# Shaping a nanobody against a Bacillales PRD domain

The target is a PRD domain-containing protein from Bacillales, and the sequence used here may be a single domain of it. The binding site is a largely helical surface, with some loop residues, that mixes hydrophobic and polar side chains. Nothing here is measured in a lab: the structures are computed, and each outcome is judged from the predicted interface.

Target sequence: MDKIELDERLALLQETEVITDKAVTVTVRTFERLARLLAKEDIVQGEMLFTHLSSAITRLERGEEIVGPSPEVLQQVKAAGYSDRTECEIAFIEQQYGNPLPDEEKNYLHLHYATVFQLNEGK

Starting nanobody: DVQLVESGGGLVQAGGSLGLSCAASGTTIRHSINGWYRQAPGKQREMVATSINDVLDLYADSAKGRFTISRDNAKNTVYLQMNSLKPEDTAVYYCNYQPFGGFSPRGEYWGQGTQVTVSS

In silico complex, binder last:
């Protein structure tokens, strides 16, 4: 996913009120940060992460809850070695959103960021 | 209505191999979290292998180097290849499905299980 694809996807979701204006703003800024950190214009499978993030911010703005990933899956993902880097990205997201994220949302971001780092770090 | 159907269980001698299948219906396994769990008599259910979006394949220590999770998106099917089987691998094996993406409600689903028995 590059910036053009992201903007087109988010515009459609925003126009149909599937996501909020703040979800668009936070997601765009998060994409731009991650693209710079990876030195990539096209983030492999970025559409999964950024669709999830835009939905997560929208859930928070609408007072909607989710059930987090299973604890066994989360534990194994955190042991894969991406946890510290993912926490840095979560801190940036919280700063852009203006509020802390619930644990359930942060835990899903750990899964999504681990897959993106795995795919985009030239292994 | 999501349904998961395991198959491929059976009786096998120690050191042998067995392939399990989990056919999904009512959803796509594309971009999902797919897992294999097992439960031996008198024990708690434990994770054996998990594939996150076909990108991260995670294994319990007891399965590493012997078991391989894989999927075929066209057949909407998840596999567990089990090699170098031991008597302690004897259990009912369950497949598990969780959505991976902008999904609000709980979506964890389980199959009915398939028996694997490893004789010495």
């Amino acid at each position: 996913m590059d910036k053009i694809e992201l903007d087109e996807r988010l515009a459609l979701l925003q126009e149909t009120e599937v996501i909020t204006d703040k979800a668009v703003t936070v997601t765009v800024r998060t994409f731009e940060r991650l693209a710079r950190l990876l030195a990539k214009e096209d983030i492999v499978q970025g559409e999964m992460l950024f669709t999830h993030l835009s939905s997560a911010i929208t859930r928070l703005e609408r007072g909607e809850e989710i059930v987090g990933p299973s604890p066994e899956v989360l534990q194994q993902v955190k042991a894969a070695g991406y946890s510290d880097r993912t926490e840095c990205e979560i801190a940036f997201i919280e700063q852009q959103y203006g509020n802390p994220l619930p644990d359930e949302e942060k835990n899903y971001l750990h899964l999504h960021y681990a897959t993106v780092f795995q795919l985009n770090e030239g292994k | 209505d999501v349904q998961l159907v395991e198959s491929g269980g059976g009786l096998v001698q120690a050191g042998g191999s067995l392939g399990l299948s989990c056919a999904a219906s009512g959803t796509t396994i594309r971009h999902s979290i797919n897992g294999w769990y097992r439960q031996a008599p008198g024990k708690q259910r434990e994770m054996v292998a998990t594939s996150i979006n076909d990108v991260l394949d995670l294994y319990a220590d007891s399965a590493k180097g012997r078991f391989t999770i894989s999927r075929d998106n066209a057949k909407n099917t998840v596999y567990l290849q089990m090699n170098s089987l031991k008597p302690e691998d004897t259990a009912v094996y369950y497949c598990n499905y969780q959505p991976f993406g902008g999904f609000s409600p709980r979506g964890e689903y389980w199959g009915q299980g398939t028996q694997v028995t490893v004789s010495s």

Numbering runs sequentially along each chain rather than following an antibody scheme. All changes are to the binder, mainly in its binding loops, CDR1, CDR2 and CDR3. Each design builds on the running best, initially the starting nanobody.

## CDR3 and the CDR2 flank

Design 1 makes Q98H and G102S in CDR3. Binder Gln98 brushes target Pro69, Ser70, Val73 and Tyr108, while Gly102 grazes target His52, Ser55 and Arg59. Is predicted binding better, worse or the same?

Result: Worse, so the starting nanobody stays. His98 hydrogen-bonds to target Tyr108, but Ser102 only brushes target His52, and binder Ile52 leaves target Val73. The new bond may not repay the lost packing or glycine's flexibility.

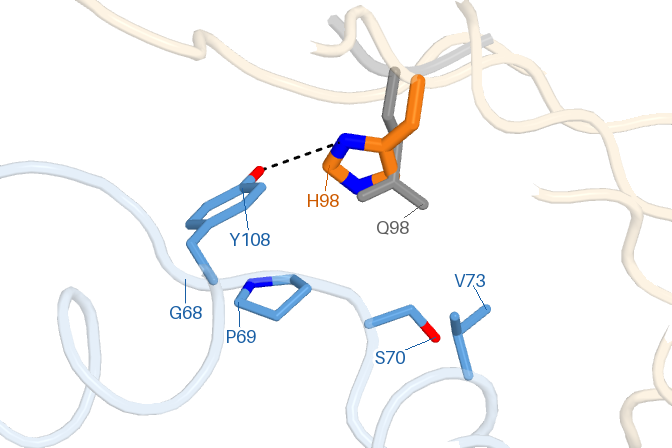
Q98H near target Pro69, Ser70, Val73 and Tyr108, with the old side chain gray, the new one orange and target residues blue. Only one of the repeated predictions is pictured each time, with dashes for its possible hydrogen bonds; the description keeps to bonds found in a majority of the models.

Design 2 makes L58V in CDR2 and F103L in CDR3. Binder Leu58 rests against target Gln76 and Val77, and Phe103 just reaches target Arg59. Do these changes cost any predicted binding?

Result: No, predicted binding improves, and this becomes the running best. Val58 keeps the same partners. Leu103 settles against target Leu13, Val18 and Thr51, with a backbone hydrogen bond to target Ser55. Leucine plausibly suits this mostly hydrophobic patch, though neither change is tested alone.

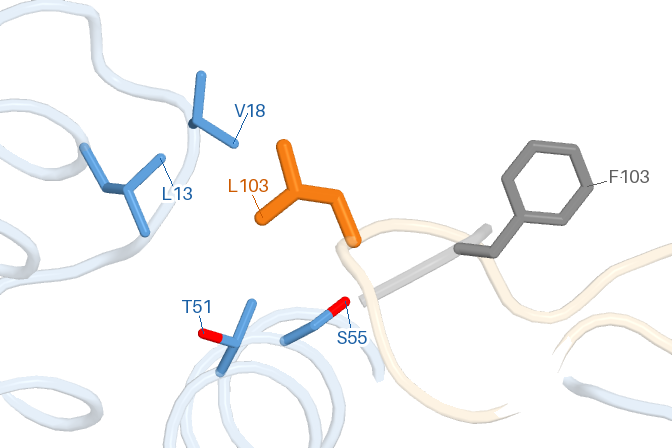
F103L with target Leu13, Val18, Thr51 and Ser55, the old binder overlaid on the new pose.

Design 3 makes I52P in CDR2 and L103D. Binder Ile52 contacts target Leu111 and Thr115, and Leu103 occupies the patch just described. Is this design predicted to bind worse than the running best?

Result: Yes, far worse. The binder cannot be placed reliably, so its contacts are unknown. Proline may distort CDR2, and aspartate would bring a charge into hydrophobic surroundings.

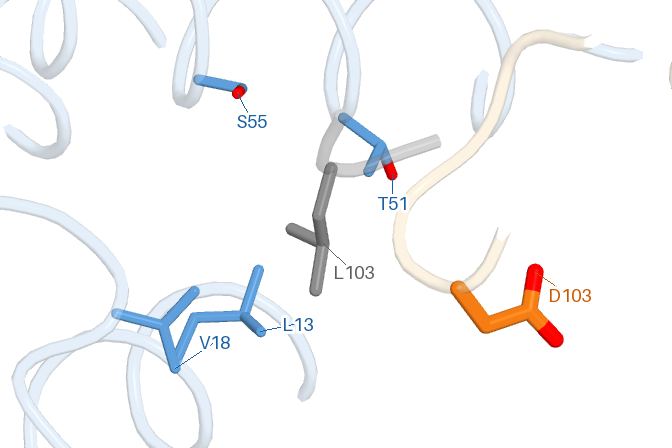
L103D with target Leu13, Val18, Thr51 and Ser55, the variant overlaid on the earlier pose.

## The target helix around His112

Design 4 makes L56V in CDR2 and F100L in CDR3. Binder Leu56 touches target Val77, while Phe100 lies across target Leu111, His112 and Thr115. Can this design be expected to out-bind the running best?

Result: No, it falls far short. Val56 shifts to target Ala114 and Thr115. Leu100 keeps target Leu111 and His112, adding a backbone hydrogen bond to the latter, but binder Met47 loses its backbone bond to target Glu72. The smaller side chains may fill the interface less well.

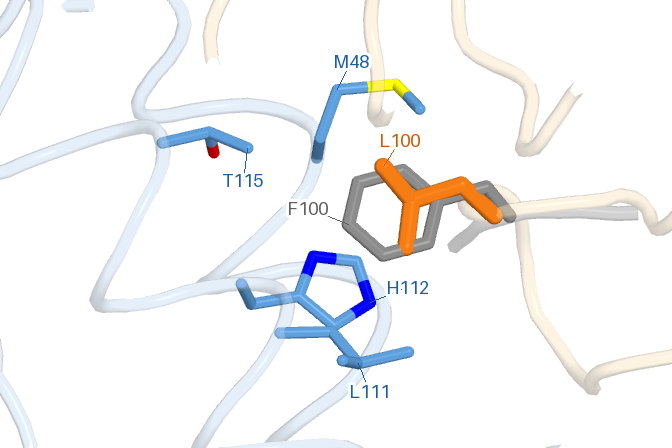
F100L beside target Met48, Leu111, His112 and Thr115.

Design 5 makes N53F in CDR2 and G101W in CDR3. Binder Asn53 hydrogen-bonds to target Gln45, and Gly101 skims target Met48, His52 and His112. How would you describe the impact on predicted binding?

Result: Negligible, most likely, and neither change is kept. Phe53 covers target Met48, His112 and Thr115, while Trp101 finds no lasting partner. Binder Phe100 trades its former contacts for target Tyr108, so one ring may simply be replacing another.

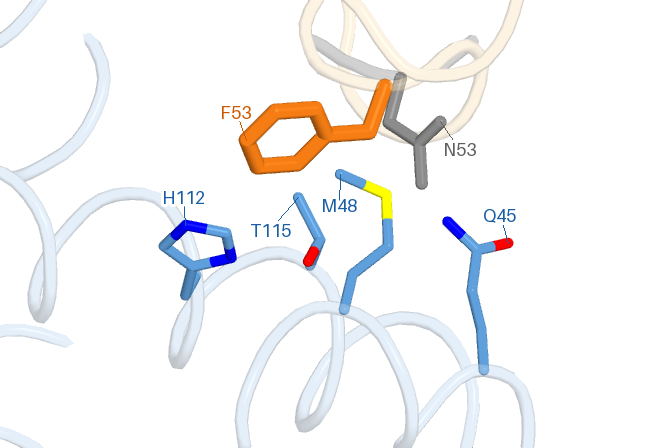
N53F among target Gln45, Met48, His112 and Thr115.

Design 6 makes L56F, G102L and S104V. Binder Leu56 sits against target Val77. In CDR3, Gly102 lightly touches target Thr51, His52 and Ser55, and Ser104 grazes that same serine. Is predicted binding better, worse or the same?

Result: Far worse. Phe56 reaches target Ala80, Tyr82, Ala114, Thr115 and Gln118, while binder Leu102 and Val104 make only glancing contact. Binder Ile52 loses target Leu111 and Thr115, and binder Val58 loses target Val77. The added bulk may displace existing packing.

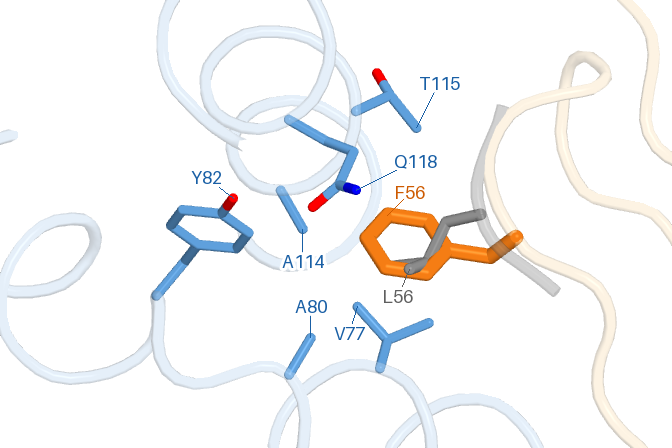
L56F with target Val77, Ala80, Tyr82, Ala114, Thr115 and Gln118.

Design 7 pairs L56F with F100I. It replaces the leucine on target Val77 and the ring on target Leu111, His112 and Thr115. Does the pair cost any predicted binding?

Result: Yes, a great deal. Phe56 meets target Ala80, Ala114 and Gln118. Ile100 meets target Tyr108 and His112, with a backbone hydrogen bond to the histidine. Binder Ile52 again leaves target Leu111 and Thr115, which suggests that a ring at position 56 unsettles CDR2.

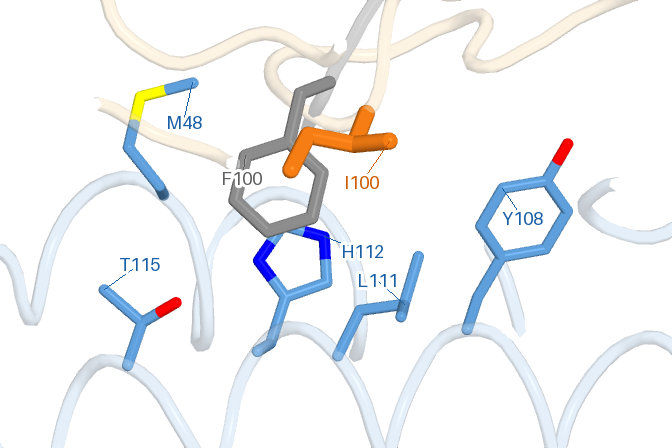
F100I near target Met48, Tyr108, Leu111, His112 and Thr115.

## CDR1 and its neighbouring loops

Design 8 makes H31N in CDR1 and G107R in CDR3. Binder His31 leans on target Met48, and Gly107 has no consistent target contact. Is this design predicted to bind worse than the running best?

Result: No, it is better, and both changes carry forward. Asn31 keeps target Met48, and Arg107 remains unengaged. Elsewhere, binder Gln98 hydrogen-bonds to target Tyr108, and binder Ser104 to target Arg59. The changed residues' own contacts do not explain the gain, which may come through loop positioning.

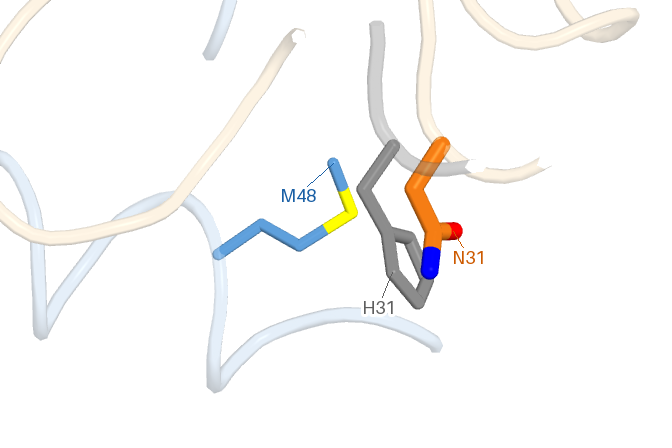
H31N beside target Met48.

Design 9 makes I52W and V55D in CDR2. Binder Ile52 now touches target Thr115, and Val55 nestles against target Thr115, Gln118 and Leu119. Can this design out-bind the running best in the prediction?

Result: No, it falls far short, and no dependable pose emerges. Tryptophan may be too large here, and aspartate is probably a poor partner for target Leu119.

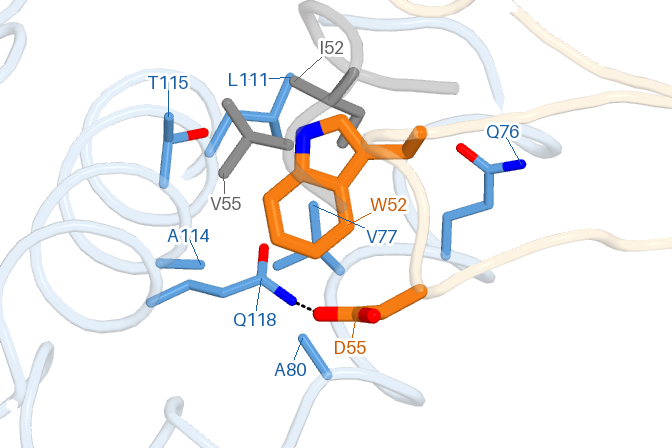
I52W and V55D with target residues including Val77, Leu111, Thr115 and Gln118.

Design 10 makes N34I in CDR1, with Q98I and S104E. Binder Asn34 has no stable target contact, while Gln98 and Ser104 hydrogen-bond to target Tyr108 and Arg59, respectively. What impact on predicted binding would you expect?

Result: Positive, most likely, and this becomes the running best. Both hydrogen bonds disappear: Ile98 only grazes target Tyr108, and neither Glu104 nor Ile34 holds a target contact. However, binder Ile33 and Ile52 gain packing against target Leu111, and binder Met47 against target Val73. Closer hydrophobic contact may outweigh the lost bonds, though no single change can be credited.

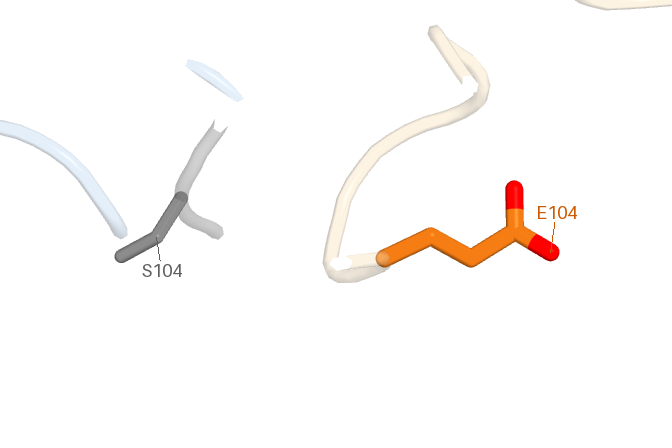
S104E, the old binder overlaid on the new pose, with no target residue near enough to draw.

## Around target His52 and Tyr108

Design 11 makes L56H, F100I and R106K. Binder Leu56 touches target Val77, and Phe100 now covers target Tyr108, Leu111 and His112. Arg106, in CDR3, hydrogen-bonds to target His52 and lies along target Ile66 and Tyr108. Is predicted binding better, worse or the same?

Result: Far worse. His56 hydrogen-bonds to target Gln118, but Ile100 misses target Leu111. Lys106 keeps the packing, loses the hydrogen bond and sits near target Arg59. Repulsion between those positive charges may add to the cost of removing the ring.

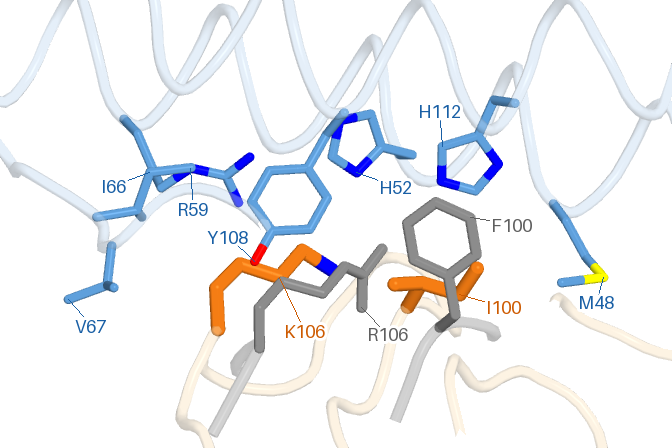
R106K and F100I with target residues including His52, Arg59, Ile66, Tyr108 and His112.

Design 12 makes Y59R in CDR2 and G102P. Binder Tyr59 brushes target Gln76, and Gly102 skims target Thr51 and His52. Do these changes cost any predicted binding?

Result: Yes, the loss is large. Binder Arg59 still brushes target Gln76, and Pro102 adds packing against target Met48 and Thr51, so the contacts do not explain it. CDR3 may need a backbone shape that glycine permits.

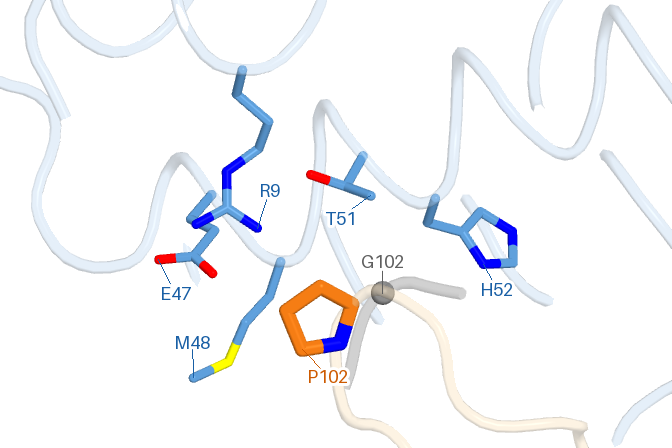
G102P near target Arg9, Glu47, Met48, Thr51 and His52.

Design 13 makes I33T in CDR1, with F100V and R106M. Binder Ile33 and Phe100 share target Tyr108 and Leu111, and the ring also reaches target His112. Binder Arg106 engages target His52, Ile66 and Tyr108. Is this design predicted to bind worse than the running best?

Result: Yes, far worse. Thr33 disengages, Val100 retains only target His112, and Met106 touches target His52 and Tyr108 without a hydrogen bond. New hydrogen bonds from binder Asn31 and Asn53 apparently cannot offset the thinner packing.

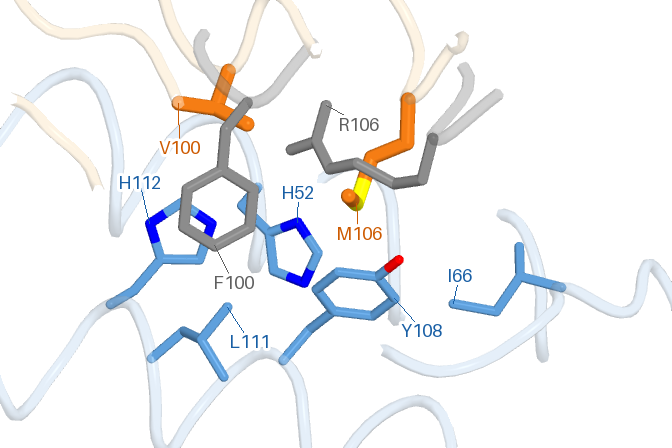
R106M and F100V with target His52, Ile66, Tyr108, Leu111 and His112.

## The CDR2 face and its CDR3 neighbours

Design 14 makes I52E and V58L. Binder Ile52 rests on target Leu111 and Thr115, and Val58 on target Gln76 and Val77. Can this design be expected to out-bind the running best?

Result: No, it falls far short, with no trustworthy placement on the target. The starting nanobody accommodates Leu58, so the likelier cause is glutamate's charge at a hydrophobic contact.

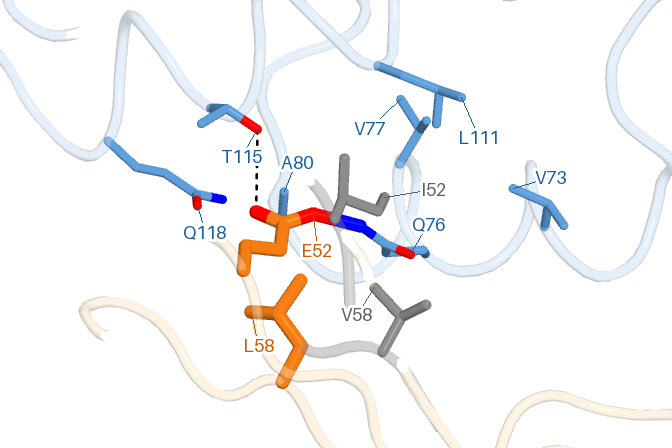
I52E and V58L with target residues including Gln76, Val77, Leu111 and Thr115.

Design 15 makes V55S, G101L and R106Q. Binder Val55 contacts target Thr115, Gln118 and Leu119, Gly101 grazes target Met48, and Arg106 holds target His52, Ile66 and Tyr108. How would you describe the impact on predicted binding?

Result: Strongly negative, most likely. Ser55 keeps only target Leu119, Gln106 keeps only target Tyr108, and Leu101 still just grazes target Met48. Reduced contact in both loops probably contributes.

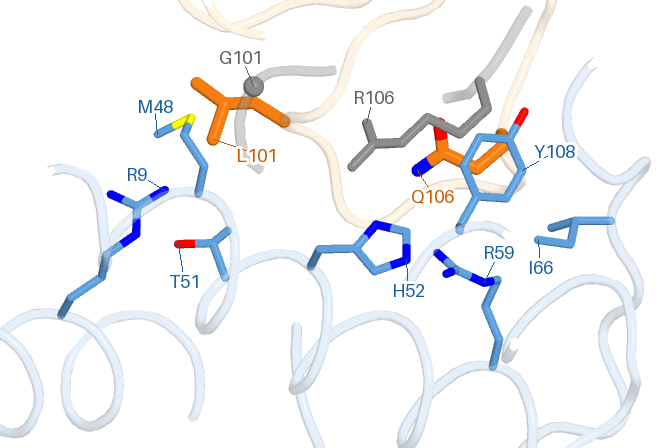
R106Q and G101L with target residues including Met48, His52, Ile66 and Tyr108.

Design 16 makes N53G, V55G and I98F. Binder Asn53 lightly touches target Gln45, Met48, His112 and Thr115. Binder Val55 sits against target Thr115, Gln118 and Leu119, and Ile98 brushes target Tyr108. Is predicted binding better, worse or the same?

Result: Far worse. The glycines make only faint contact. Phe98 packs against target Tyr108, but binder Phe100 loses that partner, binder Ile33 loses target Leu111, and binder Arg106 loses target Ile66. The new ring may crowd its neighbours while the glycines loosen CDR2.

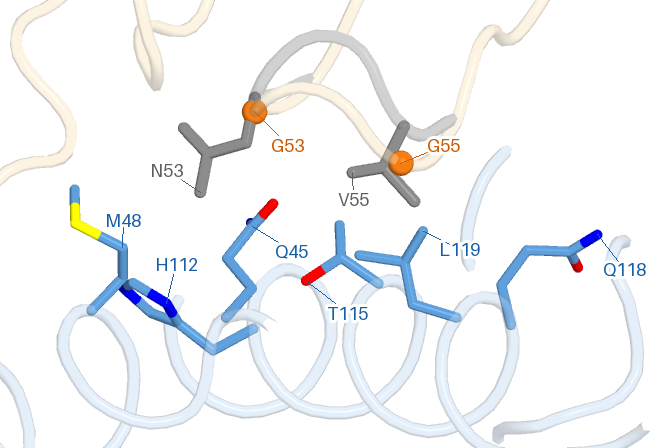
V55G and N53G near target Gln45, Met48, His112, Thr115, Gln118 and Leu119.

## The whole interface

Design 10 is the overall best, with a confident modelled interface and far better predicted binding than the start. It carries H31N, N34I, L58V, Q98I, F103L, S104E and G107R.

Final nanobody: DVQLVESGGGLVQAGGSLGLSCAASGTTIRNSIIGWYRQAPGKQREMVATSINDVLDVYADSAKGRFTISRDNAKNTVYLQMNSLKPEDTAVYYCNYIPFGGLEPRREYWGQGTQVTVSS

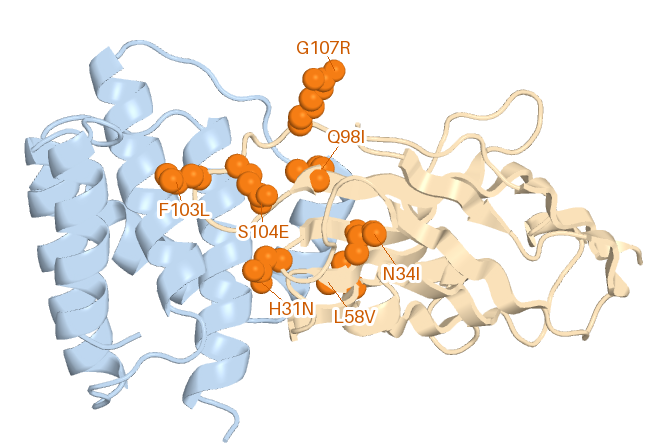
The final complex, with the target pale blue, the binder pale orange and side chains that differ from the start as orange spheres.

Because the changes come in groups, preferences at single positions are inferences. The predictions favor moderately sized hydrophobic side chains in CDR1 and CDR2. Binder Ile33 and Ile52 cover target Leu111, Val55 meets target Thr115, Gln118 and Leu119, and binder Leu56 and Val58 share target Val77. Framework residues Tyr37, Met47 and Lys64 add hydrogen bonds to target Ser70, Glu72 and Gln76, respectively.

In CDR3, the predictions favor an aromatic Phe100 against target Tyr108, Leu111 and His112, a flexible Gly102, and an aliphatic Leu103 on target Val18 and Thr51. They also favor binder Arg106, which combines packing with a hydrogen bond to target His52.

They disfavor designs with acidic residues at binder positions 52, 55 or 103, proline or tryptophan at 52, rings at 56, or smaller side chains at 55, 100 and 106. Against this target, a new contact seldom improves predicted binding when the established packing is broadly disturbed.